# Editing a minibinder against a Panacea domain-containing protein

The starting design is a 63-residue minibinder that lays two helices, joined by a short loop, against a Panacea domain-containing protein. Every structure and effect described here rests on computed prediction rather than measurement.

Target: MTIRLDTAARFLCEQSGWSISNLQLQKLLYLAQVEHAARCNGAELVGDKFQAWDYGPVIPKLYGRLKMFGAGRVEDVFRDALTLKQESDSHESLATVWSDFGDVAPGELIEVTHWDRGGWAQRYEPGIRSIPIRQTDIIEEARNRSEYADEWRSVIAA

Starting binder: MSEEEREELEILLEIVEEMQERIDKEILEAAQKGGGSEEEVAILLAIDRAIREAIRALRKKLA

Co-folded model of the target and the binder:
Amino acid sequence: MTIRLDTAARFLCEQSGWSISNLQLQKLLYLAQVEHAARCNGAELVGDKFQAWDYGPVIPKLYGRLKMFGAGRVEDVFRDALTLKQESDSHESLATVWSDFGDVAPGELIEVTHWDRGGWAQRYEPGIRSIPIRQTDIIEEARNRSEYADEWRSVIAA
Amino acid sequence: MSEEEREELEILLEIVEEMQERIDKEILEAAQKGGGSEEEVAILLAIDRAIREAIRALRKKLA
Repeated sequence: MTIRLDTAARFLCEQSGWSISNLQLQKLLYLAQVEHAARCNGAELVGDKFQAWDYGPVIPKLYGRLKMFGAGRVEDVFRDALTLKQESDSHESLATVWSDFGDVAPGELIEVTHWDRGGWAQRYEPGIRSIPIRQTDIIEEARNRSEYADEWRSVIAA
Repeated sequence: MSEEEREELEILLEIVEEMQERIDKEILEAAQKGGGSEEEVAILLAIDRAIREAIRALRKKLA
């Protein structure tokens, strides 16, 4: 069962102490979707679709909601979000992603999500913004991240 | 290394760290506009990588 998008988004913002930008949040949510697929046999964390944009994966409706913050930190527009159950697989997926990528700089998050064996790379076409990254692409990315861990971990180890 | 040389490298490191903060901001601003060319993205990421490499090299030398 998926969780609501605002629940996932608020969790990551709270973990950051509300210090992350729209861009960072989008990339962390995408990485959480990949982690959840790996952990839960291909299941979706959120039901919303990611698209392959120039600067990496984006959920368009969340992007639009957060445009008001510009390049600055996201503020709490998620006050009606349901509480994330701490002993759930969804919590574990989000917590793992925060632990692994929470301190990663914006450029590095873009590079990690642009990975050649990932879903963004499979779908991205210059000049075409709205191409969906399918859950089957994310499942394949999850397998590839396990098999080719050295390729992408070196980007963020610096 | 001499004390003078160390001080000069520390000043250079501060300068390059400020450049990293600026490139992070430029990346965030460019991404927020929602448009750009494939070429613009590649340029910003190349600059970002170069600055990170410079910081890494300076920190290693000062360690």

On the binder's first helix, L28 sits among target S21, L23, A71 and P106. Binder A30, A31, V41 and L44 gather around target Y55. Along the second helix, L45 meets target I110, while R49 and R52 pair with the target's acidic E111 and E108.

Each mutant carries edits to the incumbent, the best binder so far.

## 1. L44E, R49E, R56F

Q: On the second helix, L44 rests on target Y55, R49 pairs with target E111, and R56 grazes target A158. Is the L44E/R49E/R56F mutant predicted to bind more tightly than the incumbent?

A: No, far less tightly, and it has no reliable pose. Acids facing an aromatic ring and another acid are plausible causes, though neither is tested alone.

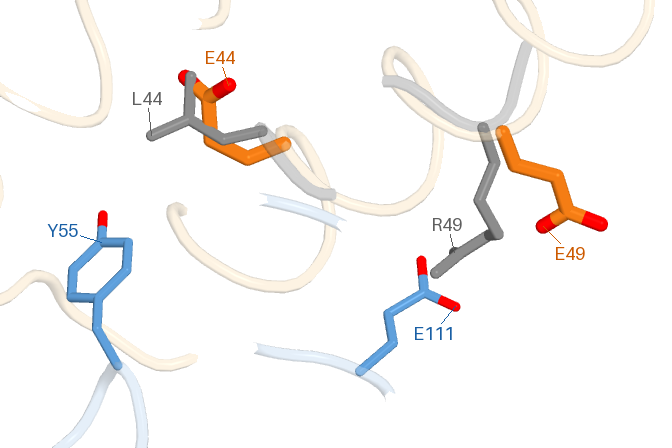
L44E and R49E overlaid on the earlier pose, with old side chains gray, new ones orange, and target Y55 and E111 blue. These views use one predicted model apiece and draw its polar contacts as dashes; only those that persist from model to model count as bonds in the text.

## 2. R52A, R56L

Q: R52 forms a salt bridge with target E108, and R56 brushes target A158. Would R52A with R56L be expected to bind better or worse than the incumbent?

A: Far worse, with no dependable placement. Alanine probably gives up both the arginine's packing and its charge pairing, although R56L may contribute.

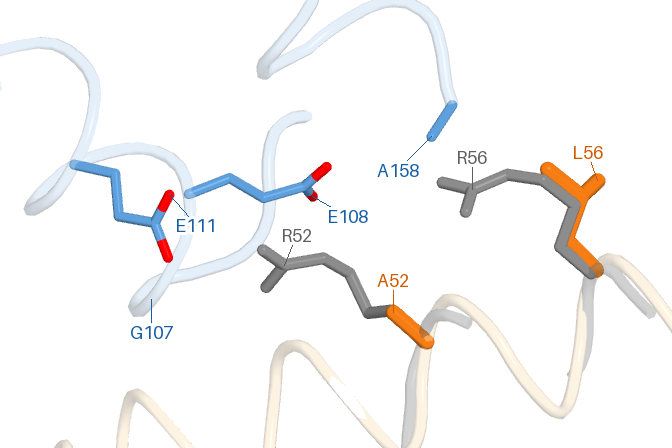
R52A and R56L overlaid on the earlier pose, with target G107, E108, E111 and A158.

## 3. E29P

Q: E29, in the first helix, lies against target A71. Which has the tighter predicted binding, the E29P mutant or the incumbent?

A: The incumbent, by far. The mutant's position is uncertain. Proline lacks the backbone hydrogen a helix needs, so it likely distorts this contact-rich stretch.

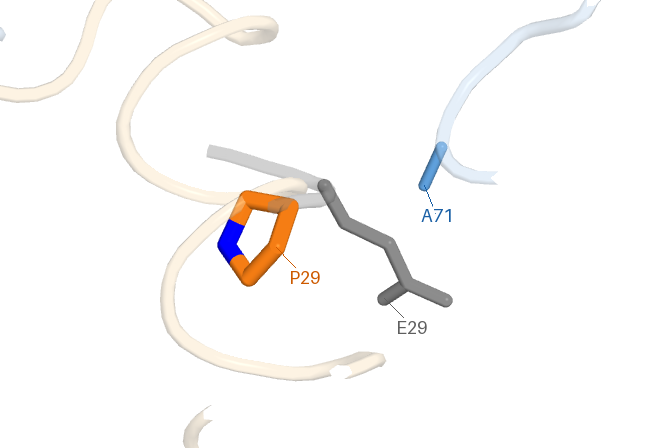
E29P overlaid on the earlier pose, beside target A71.

## 4. L28M, G34A, V41T

Q: L28 nestles by target L23 and P106, loop residue G34 hydrogen-bonds through its backbone to target R129, and V41 touches target D54 and Y55. Do L28M, G34A and V41T tighten predicted binding?

A: No, they weaken it greatly, leaving no trustworthy pose. Altered packing or a less flexible loop could be responsible.

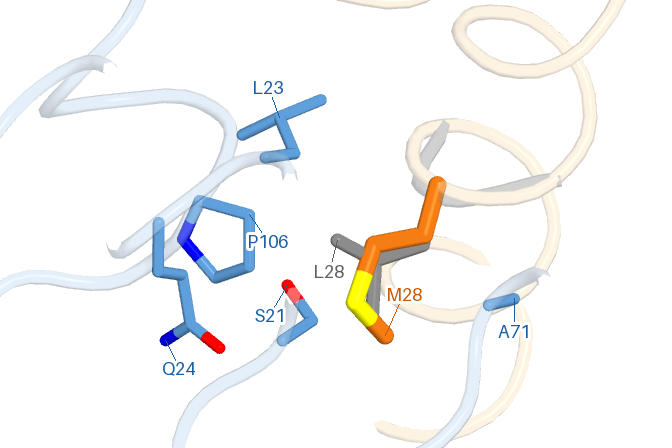
L28M with target S21, L23, Q24, A71 and P106.

## 5. A31V, E38P

Q: A31 contacts target L23 and Y55, and E38, early in the second helix, contacts target P126. Would A31V with E38P make modelled binding better or worse?

A: Worse, and the pose is unresolved. Valine may crowd a space that fits alanine, or proline may reshape the start of the helix.

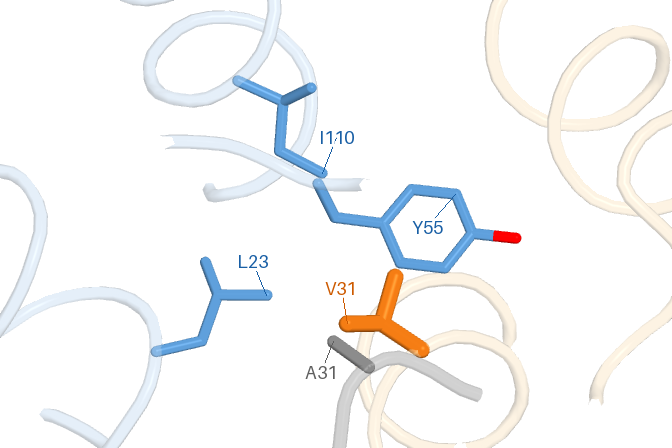
A31V with target L23, Y55 and I110.

## 6. I27M, A31V, R49F

Q: I27 skims the target around L23, Y55 and I110, A31 sits on target L23 and Y55, and R49 pairs with target E111. Which is predicted to bind more tightly, I27M/A31V/R49F or the incumbent?

A: The incumbent, by a wide margin. No convincing pose emerges. A31V is again a suspect, but so is the loss of arginine's charge.

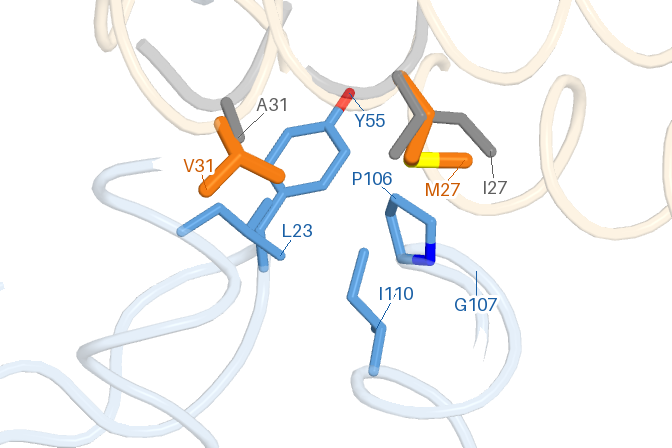
A31V and I27M overlaid on the earlier pose, with target L23, Y55, P106, G107 and I110.

## 7. Q32E

Q: Q32, late in the first helix, has a backbone hydrogen bond to target Y63 and touches target G70. Is the Q32E mutant predicted to bind more tightly?

A: Yes, and it becomes the incumbent. Its contacts are unchanged, so they do not explain the gain. Attraction to nearby target K67 is one possibility.

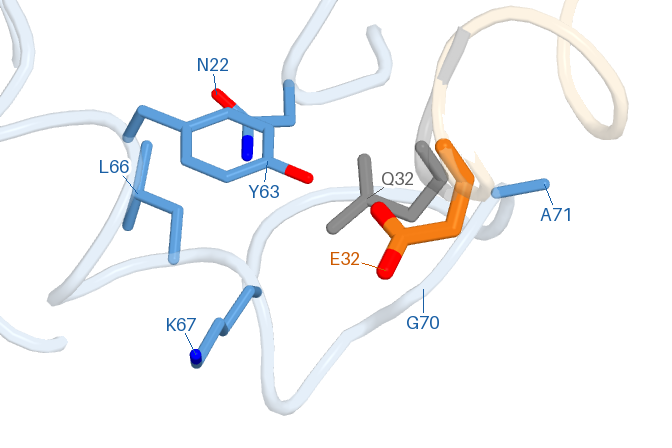
Q32E with target Y63, K67, G70 and A71.

## 8. D24N, E38K, D48N

Q: D24 and E38 rest on target P106 and P126 respectively, while D48 grazes target G107 and E108. Would D24N, E38K and D48N make predicted binding better or worse?

A: Far better, and all three carry forward. N24 and K38 keep their proline contacts, N48 hydrogen-bonds to target E108, and R49 gains packing against target E111. Removing three acids probably eases repulsion from this acidic surface, though each edit's share is unknown.

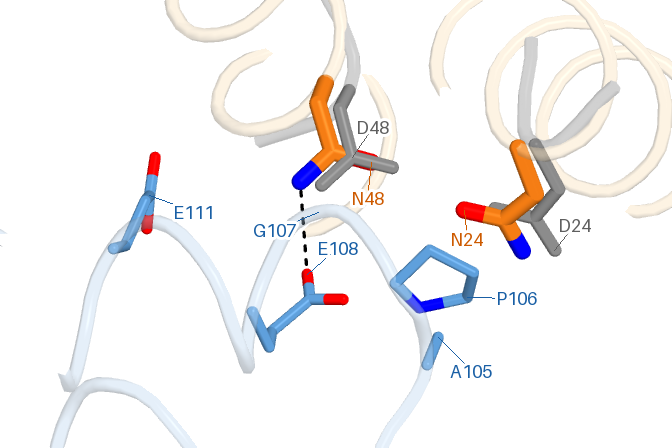
D24N and D48N with target A105, P106, G107, E108 and E111.

## 9. A30I, E32I

Q: A30 touches target Y55, and E32 now has a salt bridge to target K67. Compare A30I/E32I with the incumbent: which has the tighter computed binding?

A: The incumbent. I30 still meets target Y55, but binder L44 loses that contact, and I32 has no link to target K67. Crowding and the missing charge may both matter.

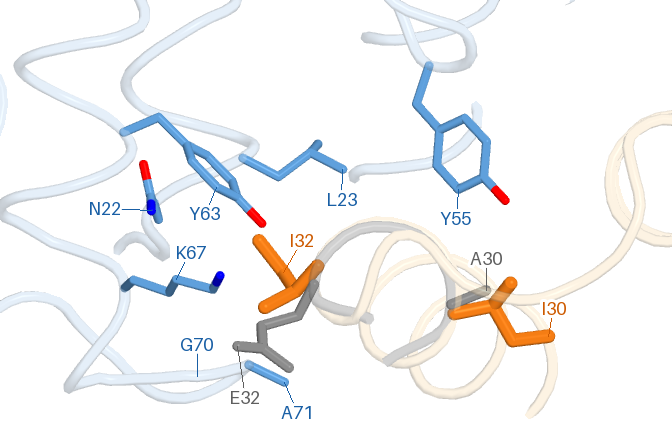
E32I and A30I with target Y55, Y63, K67 and G70.

## 10. E29D, R56Y

Q: E29 only brushes target A71, as R56 does target S154 and A158. Do E29D and R56Y tighten predicted binding?

A: No, they loosen it. D29 remains marginal and Y56 finds no lasting partner. These contacts explain little, though aspartate's poorer fit in helices may play a part.

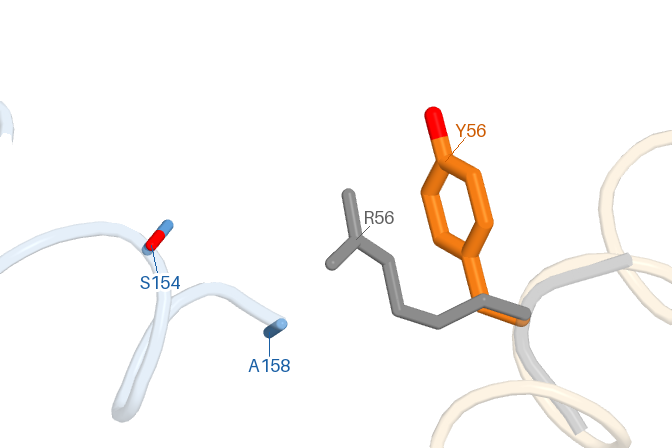
R56Y with target S154 and A158.

## 11. R52I, R56H

Q: R52 pairs with target E108, and R56 lightly touches target S154 and A158. Would R52I with R56H be expected to bind better or worse?

A: Neither; about the same, so the incumbent stays. I52 lies against target E108 and E111, and binder Q20, I27 and L28 gain contacts while E32, L45 and N48 lose some. The new contacts may offset the lost salt bridges.

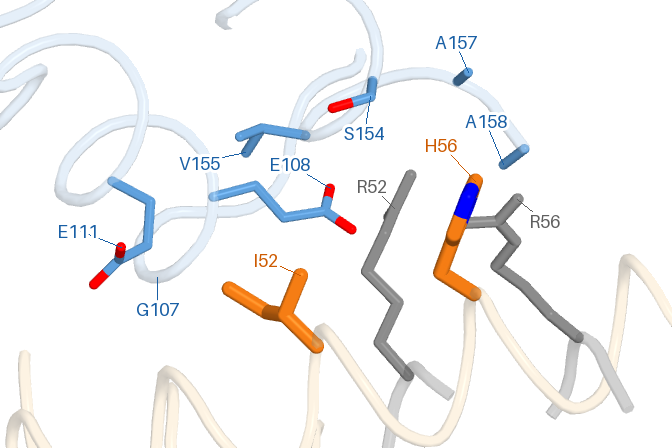
R52I and R56H with target E108, E111, S154 and A157.

## 12. A30F, V41Q, N48R

Q: A30 and V41 flank target Y55, and N48 hydrogen-bonds to target E108. Which is modelled to bind more tightly, A30F/V41Q/N48R or the incumbent?

A: The incumbent, by a long way. The mutant cannot be placed reliably. All three side chains grow, so crowding, perhaps around target Y55, is plausible.

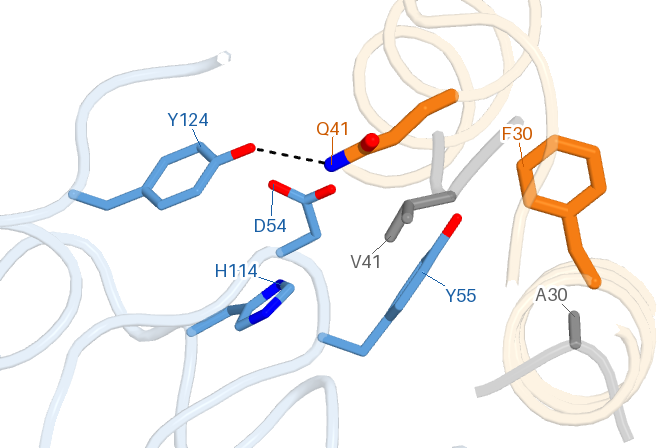
V41Q and A30F with target D54, Y55, H114 and Y124.

## 13. E32Q, N48L, R52W

Q: E32 pairs with target K67, while N48 and R52 engage target E108. Is the E32Q/N48L/R52W mutant predicted to bind more tightly?

A: No, far less tightly. L48 meets target G107 and W52 reaches target E108, E111 and V155, but Q32 loses the bonds to target Y63 and K67. Binder K38, V41 and L44 also shed contacts, suggesting that gains at one end of the interface cost the other.

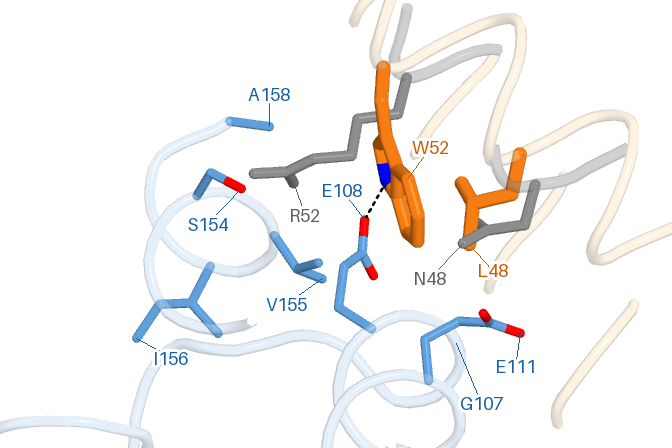
R52W and N48L with target G107, E108, E111 and V155.

## 14. E32R, G36A, R49H

Q: E32 pairs with target K67, loop residue G36 skims target D54, and R49 leans on target E111. Would E32R, G36A and R49H make computed binding better or worse?

A: Worse. A36 reaches target Y55, but R32 loses target K67 and H49 scarcely meets target E111. Repulsion between arginine and lysine is a likely contributor.

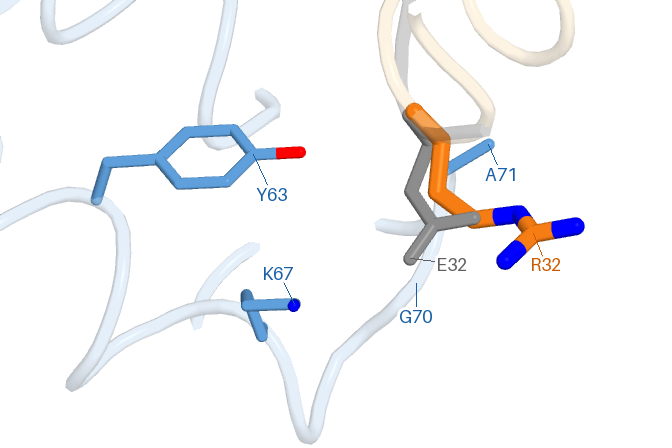
E32R with target Y63, K67, G70 and A71.

## 15. V41A

Q: V41, in the second helix, sits against target D54 and Y55. Which has the tighter predicted binding, the V41A mutant or the incumbent?

A: The incumbent. A41 keeps only target Y55. Binder I27 gains that ring, but L44 and R49 lose packing and E32 loses its salt bridge. The smaller side chain may let this binder shift.

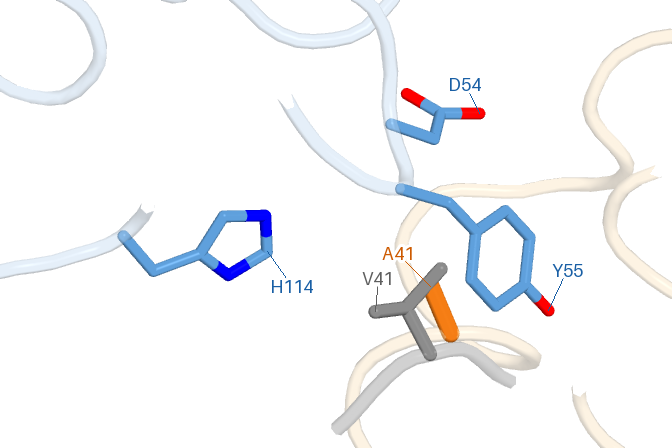
V41A with target D54, Y55 and H114.

## 16. E29F, G36Y, R49K

Q: E29 and G36 graze target A71 and D54 respectively, and R49 rests on target E111. Do E29F, G36Y and R49K tighten modelled binding?

A: No, they weaken it. All three new side chains make only glancing contact, and binder E32, V41 and L44 each lose an interaction. The rings seem to add bulk without finding a place to sit.

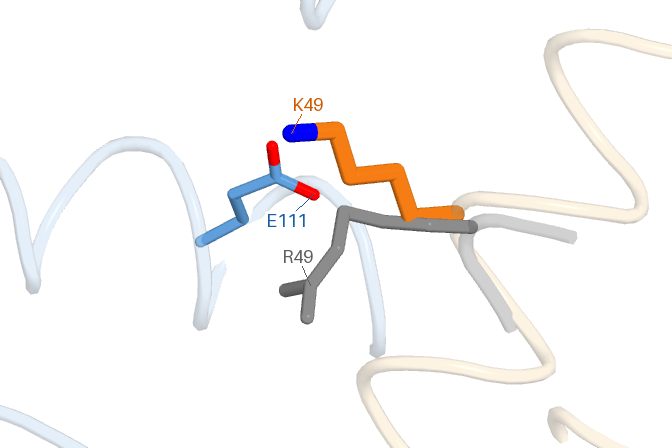
R49K with target E111.

## 17. Q20F, V41A

Q: Q20, in the first helix, has no consistent partner, while V41 touches target D54 and Y55. Would Q20F with V41A be predicted to bind better or worse?

A: Better, and both edits carry forward. F20 lies against target A105 and E108, and A41 keeps target Y55. Since V41A alone hurts the same incumbent, the credit goes to Q20F, whose ring probably extends the packed surface.

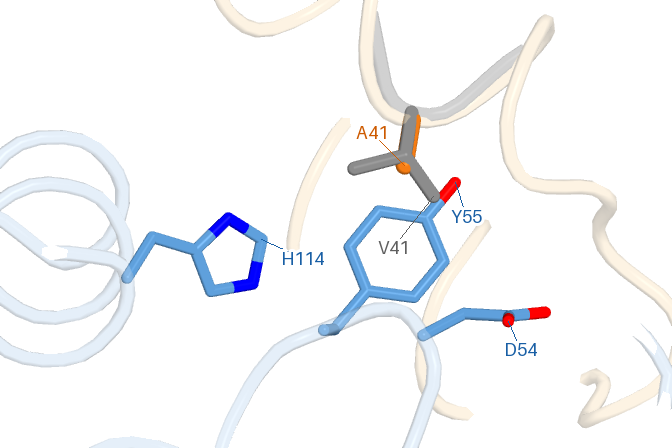
V41A with target D54, Y55 and H114.

## 18. A42D, R52A

Q: A42 makes no lasting contact, while R52 now bridges to target E108 and E111. Which is expected to bind more tightly, A42D/R52A or the incumbent?

A: The incumbent. D42 finds no partner, A52 hardly reaches target E108, and binder R56 loses hydrogen bonds to the backbone of target S154 and V155. R49 gains a salt bridge to target E111, apparently too little to compensate. The added acid may also hurt.

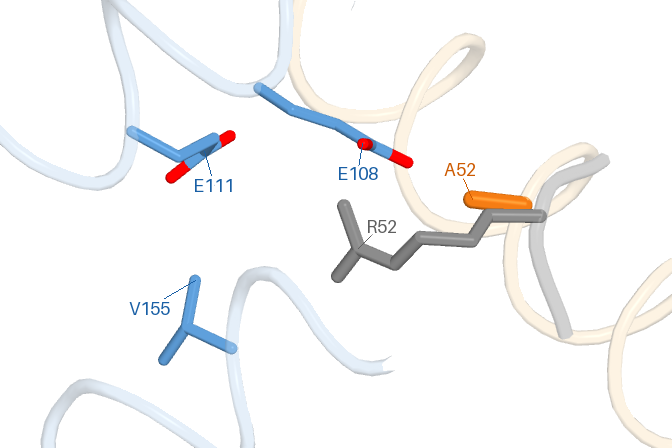
R52A with target E108, E111 and V155.

## What this target wants

The best design is mutant 17, carrying Q20F, D24N, Q32E, E38K, V41A and D48N. It is predicted to bind far better than the start, in a well-defined pose.

Final binder: MSEEEREELEILLEIVEEMFERINKEILEAAEKGGGSKEEAAILLAINRAIREAIRALRKKLA

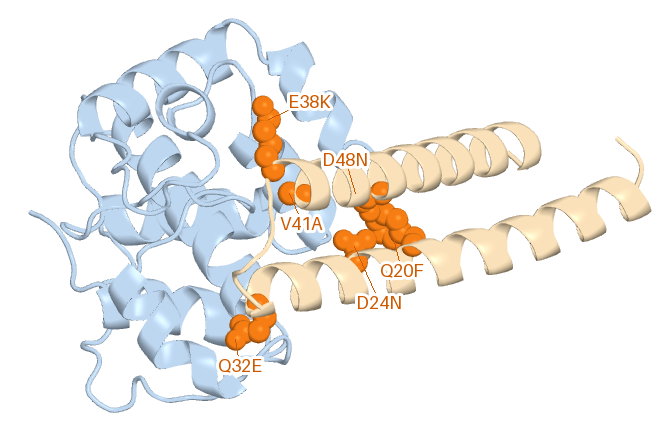
The final complex, with the target pale blue, the binder pale orange and side chains that differ from the start as orange spheres.

On the binder's first helix, the predictions favor an aromatic ring at 20 against target A105 and E108, and an acid at 32 beside target K67. They keep leucine at 28 against target L23 and P106, and compact nonpolar residues at 31 and 41, with leucine at 44, around target Y55.

Near target E108 and E111, they favor neutral or positive side chains: asparagines at 24 and 48 and arginines at 49 and 52, although isoleucine at 52 is tolerated alongside R56H. At either end, K38 rests on target P126 and R56 bonds to the target's backbone.

The predictions disfavor proline within the first helix. On the weaker evidence of combined edits, they also disfavor acids facing the acidic patch, extra bulk around target Y55, alanine at 52 and giving up the acid at 32.